The target is a fibronectin type-III domain-containing protein from Heyndrickxia ginsengihumi.

Target sequence: MQTVKQPQKVEQLHPNAPQNLQGTATVTTTDLSWDTVDGATYNVYRNDSKVASAITETSYYDTGLTGGTTYNYAVSAIVGGVESPKSEVLIITTQASGS

Starting binder: SEEERRQRRIRRLLRYIHRRLRRYHRRLAAAQAASGGSSPELAALEARLSEARQEKQRLLQEGPESVTPEGIRFLLANA

Modelled complex:
């Protein structure tokens, strides 16, 4: 009996990008989470600027934000010193100030 | 090894802290959306978030031995 499995081409030079980046926002903060990439640490980017580097957790609490403002977030994974592409961008708008 | 056990303990404590942060953050977001301003409830939720952030900072900077017995009870009781 013959089982045919297509060999997977191993052409990847980097880890897979983190998946399912999501979050919630208050007026001045966001709380982000994403799926684990095995063996990874992570960089977190806000508006293309790195705001956290090489963290071991799959979540990030961002502070000091301006109310009613839209922020773009992305996360990359680092495995064996090699950084993945950034995740899909998460667009979050903070709540408007109550004044 | 001892270092591996220490790192597992740190990760476990971080999971508790992050679950706490996420829970209070969601409550704060809901309360802000409902009220549109400040209130004693909002201030209490902000204080809980600040406490959890301080415990995270101590854990990461000083290790698991630095988390106070009071901080540990807070994390466990409100998990």
């Amino acid at each position: 009996m013959q089982t045919v499995k297509q060999p997977q081409k191993v052409e990847q030079l980097h880890p897979n990008a983190p998946q399912n980046l999501q979050g919630t926002a208050t007026v001045t903060t966001t709380d982000l989470s994403w799926d684990t990439v095995d063996g990874a640490t992570y960089n977190v980017y806000r508006n293309d600027s790195k705001v956290a580097s090489a963290i071991t957790e799959t979540s990030y609490y961002d502070t000091g934000l301006t109310g009613g403002t839209t922020y773009n977030y992305a996360v990359s994974a680092i495995v064996g010193g090699v950084e993945s592409p950034k995740s899909e961008v998460l667009i979050i708008t903070t709540q408007a100030s109550g004044s | 090894s001892e270092e591996e056990r220490r790192q597992r303990r740190i990760r476990r404590l971080l999971r508790y802290i992050h679950r706490r942060l996420r829970r209070y953050h969601r409550r704060l977001a809901a309360a802000q959306a409902a009220s549109g301003g400040s209130s004693p409830e909002l201030a209490a939720l902000e204080a809980r978030l600040s406490e959890a952030r301080q415990e995270k900072q101590r854990l990461l900077q000083e290790g698991p031995e630095s988390v106070t017995p009071e901080g540990i009870r807070f994390l466990l009781a409100n998990a």

All structures and outcomes here are model predictions, and none has been checked by experiment.

## Mutant 1: A29L

What does A29L do in the binder's first helix?

Prediction: The swap is deleterious. Ala29 hydrogen-bonds to target Gln95 through its backbone, but with leucine the model cannot place the binder reliably. The branched side chain may fit poorly here.

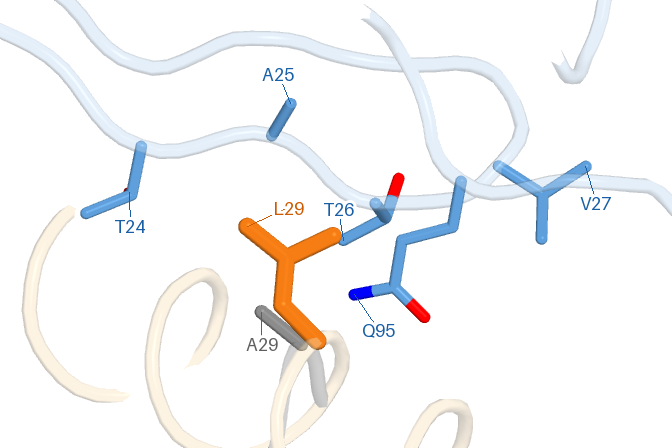
A29L overlaid on the earlier pose near target Thr26 and Gln95, with the old side chain gray, the new one orange and target residues blue. Only one of the repeated predictions is pictured each time, with dashes for its possible hydrogen bonds; a bond that most other predictions lack is treated as absent in the text.

## Mutant 2: R22S/Q32R

How does R22S/Q32R, also in helix 1, fare?

Prediction: Binding is reduced. Arg22 only grazes target Asp31 and Ser33, while Gln32 rests against target Thr26 and hydrogen-bonds to the backbone of Val27. The mutant has no dependable binding position, and either swap could be responsible.

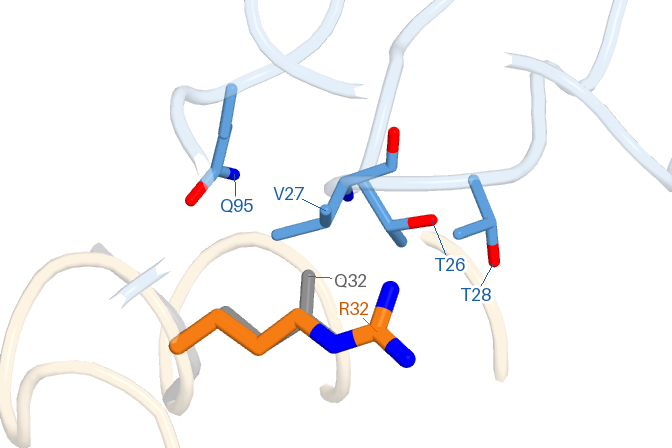
Q32R overlaid on the earlier pose beside target Thr26, Val27 and Gln95.

## Mutant 3: H25M/A33T

What about H25M/A33T, along the same helix?

Prediction: The pair impairs binding, leaving the binder's placement uncertain. His25 hydrogen-bonds to target Thr24 and Thr29 amid a broad contact patch, and Ala33's backbone bonds to target Gln95. Methionine cannot reproduce histidine's polar bonds, a plausible cause, though the swaps are not separated.

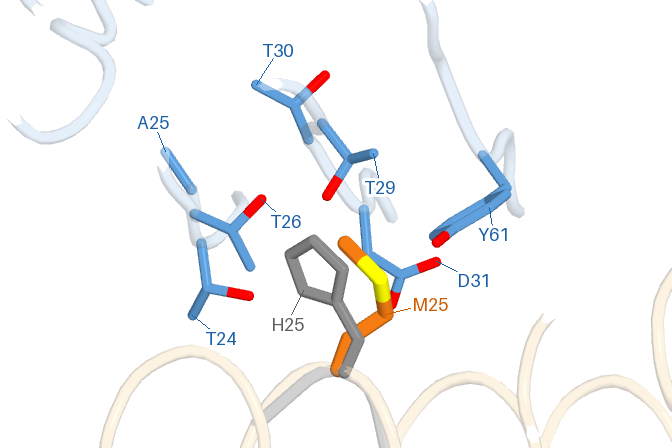
H25M overlaid on the earlier pose among target Thr24, Thr29, Asp31 and Tyr61.

## Mutant 4: S35F/K56Y

What happens with S35F/K56Y, which puts aromatic rings in helices 1 and 2?

Prediction: Binding is greatly improved, and this becomes the best design so far. Lys56 hardly reaches target Glu57, whereas Tyr56 lies against it and forms a hydrogen bond. Binder Glu46 also gains bonds to target Thr26 and Thr28, while Leu14 and His18 leave target Glu57. Position 35 makes no lasting target contact either way, so tyrosine is the likelier contributor, but neither swap is tried alone.

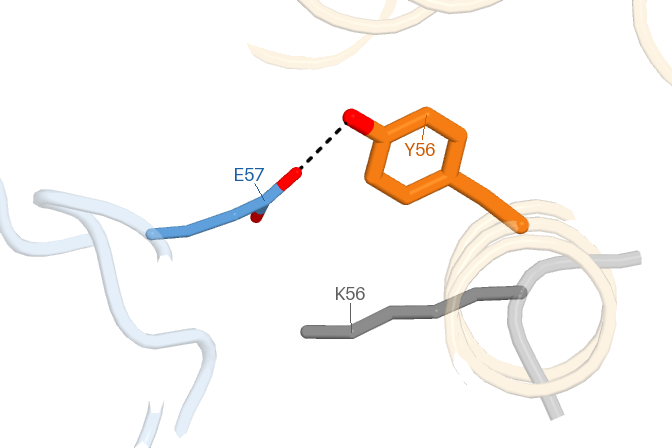
K56Y next to target Glu57.

## Mutant 5: R53M

How does R53M, in helix 2, affect binding?

Prediction: The swap is beneficial and is carried forward. Arg53 forms a salt bridge with target Asp31 and touches Tyr61. Methionine gives up the bridge but nestles among target Thr29, Tyr61 and Thr63, and binder His18 and Leu21 now meet that tyrosine too. A flexible, nonpolar chain seems to suit the ring and the threonine methyl groups.

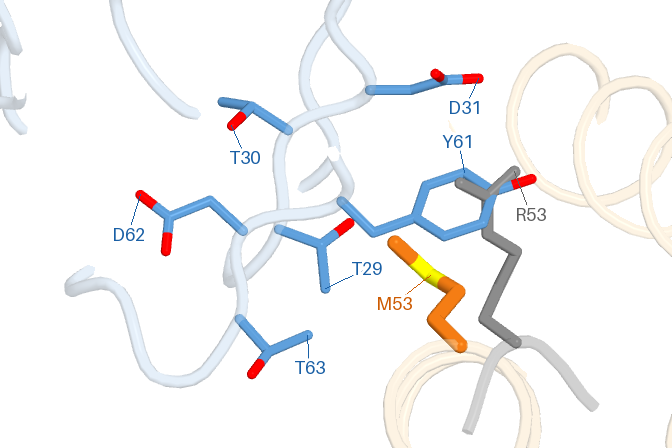
R53M among target Thr29, Asp31, Tyr61 and Thr63.

## Mutant 6: A29E/A33V

Does A29E/A33V make a difference in helix 1?

Prediction: The pair is neutral and is not kept. Glu29 trades the backbone bond to target Gln95 for contact with target Ala25, and Val33 skims Gln95 just as alanine does. Position 29 can apparently accommodate a longer, polar side chain.

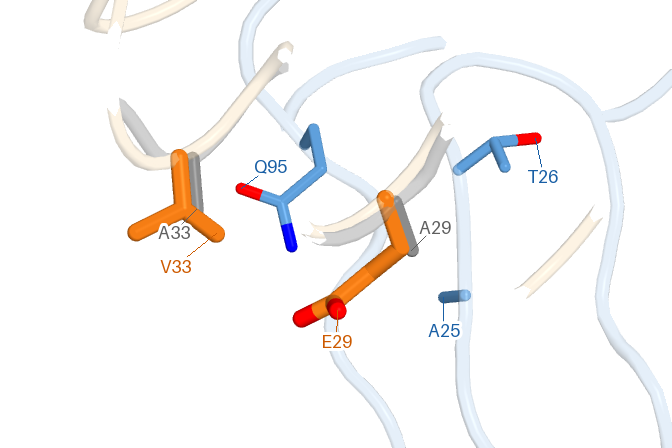
A29E/A33V near target Ala25, Thr26 and Gln95.

## Mutant 7: L28M/M53K

What follows from L28M/M53K, one swap in each of the first two helices?

Prediction: This mutant comes out behind. Met28 keeps leucine's contact with target Thr26. Lys53 hydrogen-bonds to target Thr29 and still meets Tyr61, but loses Thr63. A positive charge may suit this patch less well, as with arginine, although L28M could contribute.

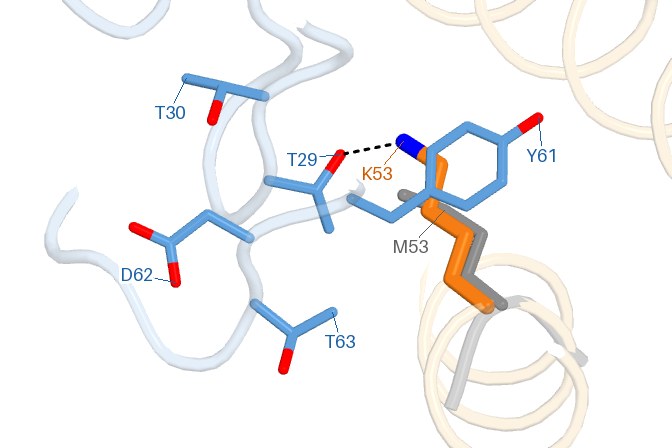
M53K beside target Thr29, Tyr61 and Thr63.

## Mutant 8: L28V/Q54M

Where does L28V/Q54M leave the design?

Prediction: Binding is essentially unchanged, so both swaps are dropped. The shorter Val28 still reaches target Thr26. In helix 2, Met54 stays against target Thr63 without glutamine's hydrogen bond, suggesting that this bond is dispensable.

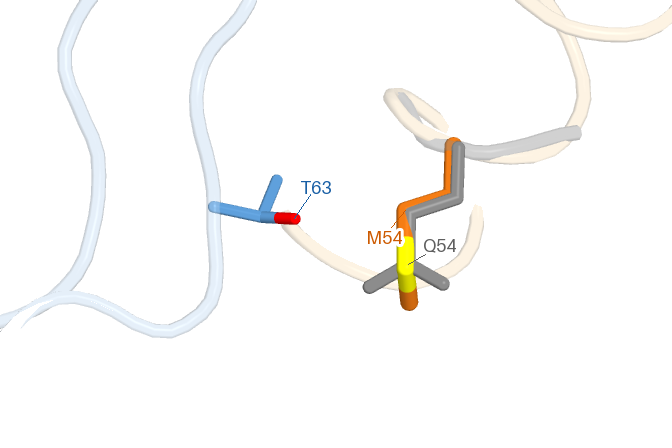
Q54M against target Thr63.

## Mutant 9: E46A

What is the effect of E46A in helix 2?

Prediction: Binding is impaired. Glu46 hydrogen-bonds to target Thr26 and Thr28 and to the backbone of Val27 and Thr28. A carboxylate is a natural partner for such a loop's hydroxyl and amide groups. Alanine makes no sustained target contact, which probably explains the loss.

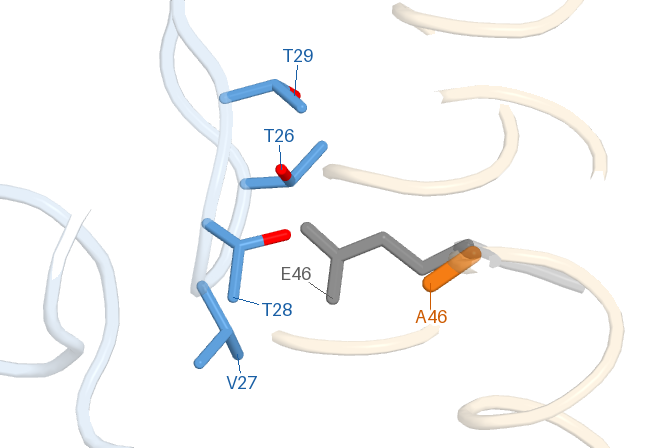
E46A facing the target loop from Thr26 to Thr29.

## Mutant 10: L28A/E46D

What if L28A/E46D shortens two side chains facing that loop?

Prediction: The combination is deleterious. Asp46 retains bonds to target Thr26 and Thr28 but no longer reaches Val27, and Ala28 only brushes target Thr26. Lost reach at either position, or both, may be the cause.

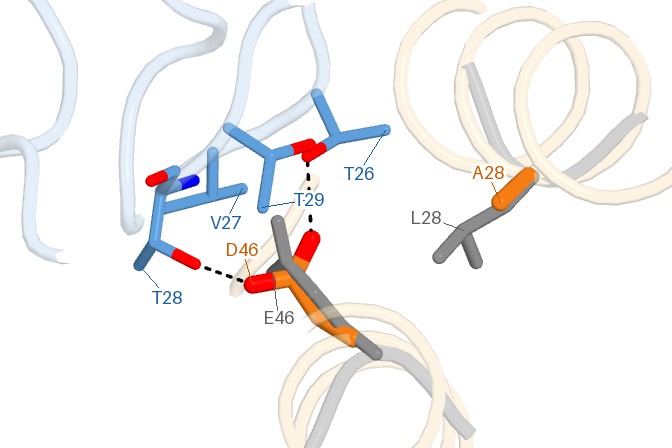
L28A/E46D beside target Thr26, Val27 and Thr28.

## Mutant 11: M53W/Q57L

How does helix 2 respond to M53W/Q57L?

Prediction: Binding is reduced. Trp53 contacts target Asp31 and Tyr61 but loses Thr29 and Thr63. Gln57 lies along target Tyr60 and Tyr61 and bonds to the latter's backbone, whereas Leu57 keeps no stable contact. Binder His18 and Leu21 also leave target Tyr61. Tryptophan's bulk and the missing glutamine amide are both plausible causes.

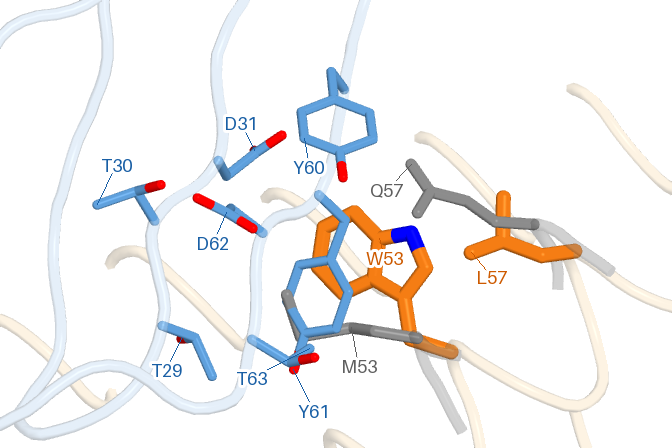
M53W/Q57L near target Asp31, Tyr60 and Tyr61.

## Mutant 12: L28V/A33G

What comes of trimming helix 1 with L28V/A33G?

Prediction: The result is neutral, and the best design so far stands. Val28 again preserves contact with target Thr26, and Gly33, like alanine, has only a glancing contact with target Gln95. The side chain at 33 seems to contribute little.

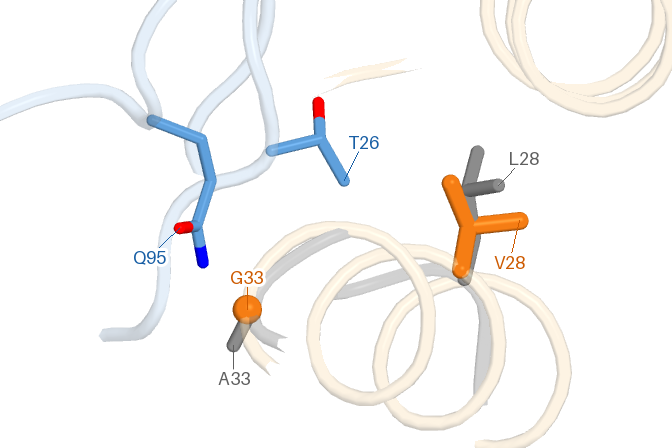
L28V/A33G near target Thr26 and Gln95.

## Mutant 13: A33L

And a larger residue there, with A33L?

Prediction: Binding stays about the same, so alanine remains. Leu33 forms a backbone hydrogen bond to target Gln95, while binder Gln32 loses its contact with that residue. The two changes may cancel.

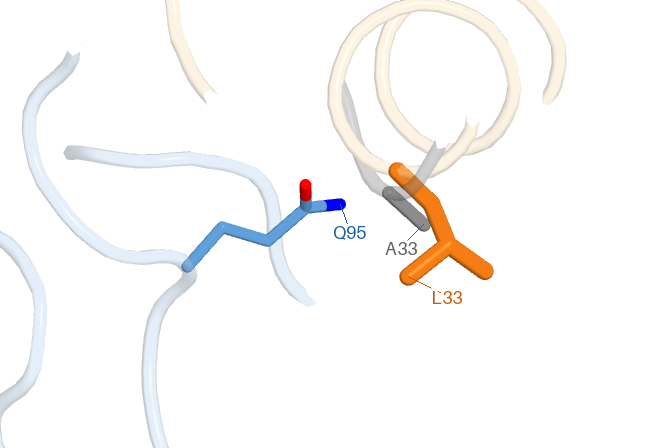
A33L next to target Gln95.

## Mutant 14: L21H/A29Y

What does L21H/A29Y do to helix 1?

Prediction: The mutant falls far behind. His21 touches target Tyr61 as leucine does. Tyr29 meets target Thr24 but loses the backbone bond to Gln95, and binder Met53 parts from target Thr29 and Thr63. The large ring might shift the binder, though the more polar residue at 21 could also matter.

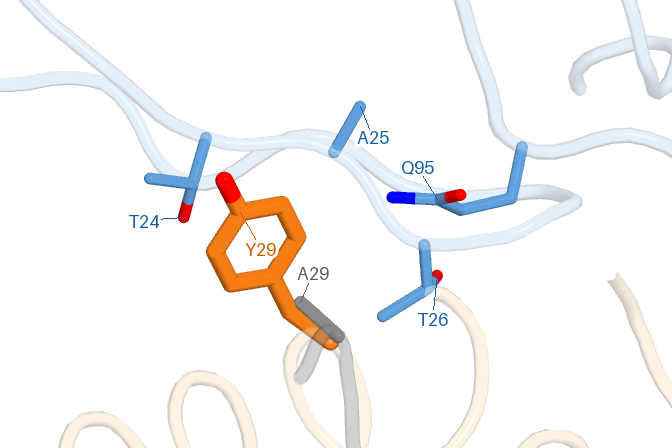
A29Y near target Thr24, Thr26 and Gln95.

## Mutant 15: E46L/L60A

How does E46L/L60A play out in helix 2?

Prediction: Binding is about level, and the pair is not adopted. Leu46 replaces glutamate's hydrogen bonds with nonpolar contact against target Thr26 and Thr29, while Ala60 still touches target Glu57. Leucine may make up for the lost bonds, or L60A may offset a penalty.

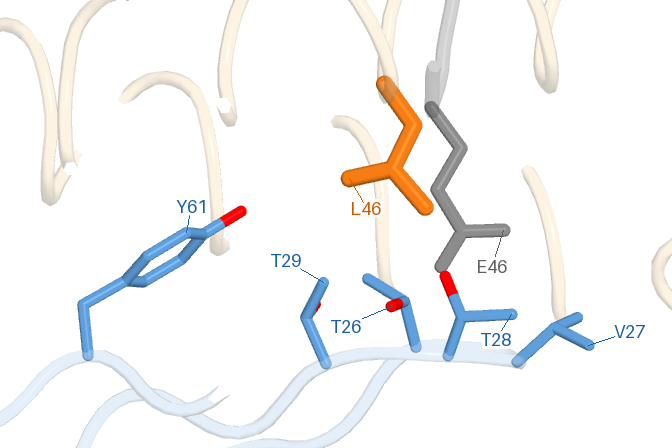
E46L beside target Thr26, Thr28 and Thr29.

## Mutant 16: E46P/S50G

What about E46P/S50G in the same helix?

Prediction: The pair is strongly deleterious. Pro46 touches target Thr26 but makes none of glutamate's hydrogen bonds, and Gly50, like serine, only skims target Thr29 and Thr63. Both proline and glycine tend to destabilize helices, which may compound the loss.

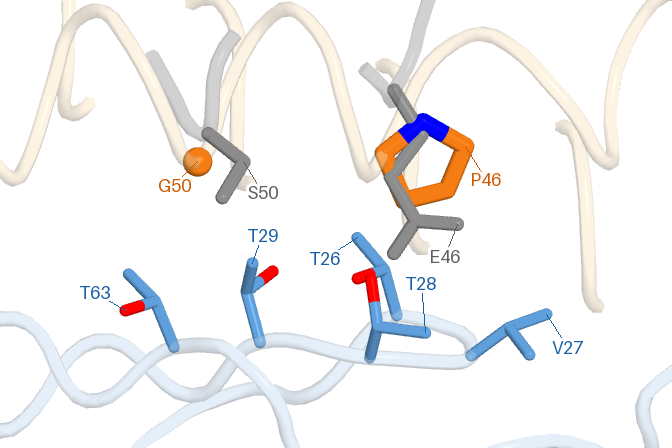
E46P/S50G near target Thr26, Thr29 and Thr63.

## Mutant 17: L60A/G71Q

What happens with L60A/G71Q, in helices 2 and 3?

Prediction: Binding improves, and both swaps are kept. Ala60 maintains leucine's contact with target Glu57, and position 71 has no persistent target contact before or after. Binder His25 and Ser50 settle against target Tyr61 as His18 lets go. These contacts do not clearly explain the gain. Glutamine may stabilize helix 3, but neither swap is tested alone.

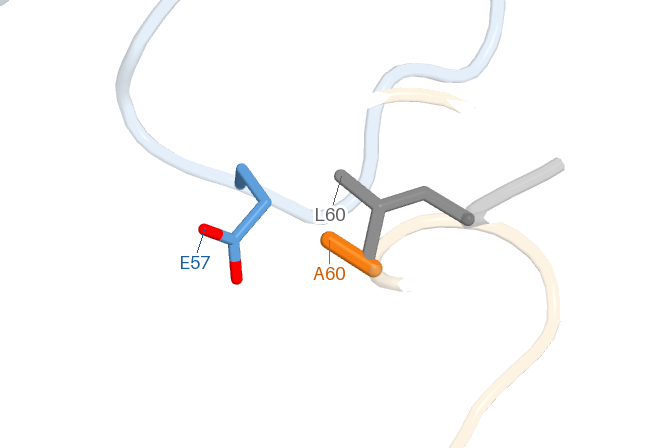
L60A beside target Glu57.

## The resulting design

Mutant 17 is the overall best. It carries S35F/R53M/K56Y/L60A/G71Q and is predicted to bind far better than the start, with a confidently modelled interface.

Final binder: SEEERRQRRIRRLLRYIHRRLRRYHRRLAAAQAAFGGSSPELAALEARLSEAMQEYQRLAQEGPESVTPEQIRFLLANA

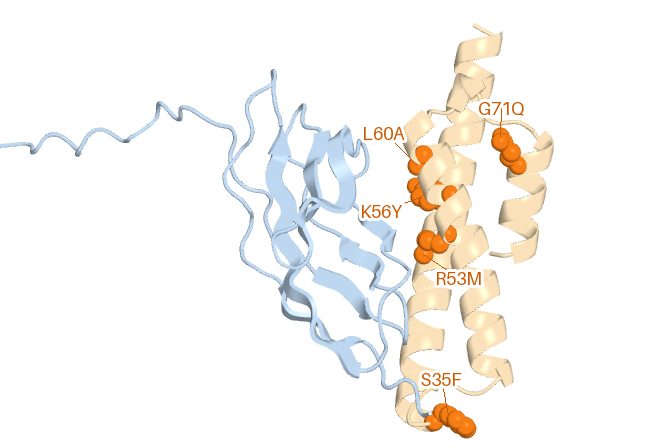
The final complex, with the target pale blue, the binder pale orange and side chains that differ from the start as orange spheres.

## What this target wants

Around the target's Thr24 to Thr29 stretch, the predictions favor polar partners that can reach it: binder His25 for the threonine hydroxyls, Gln32 for the Val27 backbone and Glu46 for the loop. Leucine at 46 is tolerated alongside L60A. Binder position 28 accepts leucine or valine against target Thr26.

At target Tyr61, they favor a flexible, nonpolar methionine at binder position 53, with Gln57 bonding to the target backbone. At target Glu57, the favored design has Tyr56 as a hydrogen-bond partner and a small Ala60, although both arrived in paired swaps. Binder Arg22 adds a salt bridge to target Asp31, and position 33 is fairly permissive.

The predictions argue most directly against leucine at binder position 29, alanine at 46 and a return to arginine at 53. Paired swaps also suggest avoiding tyrosine at 29, lysine or tryptophan at 53, the loss of His25 or Gln57, and proline or glycine in this part of helix 2.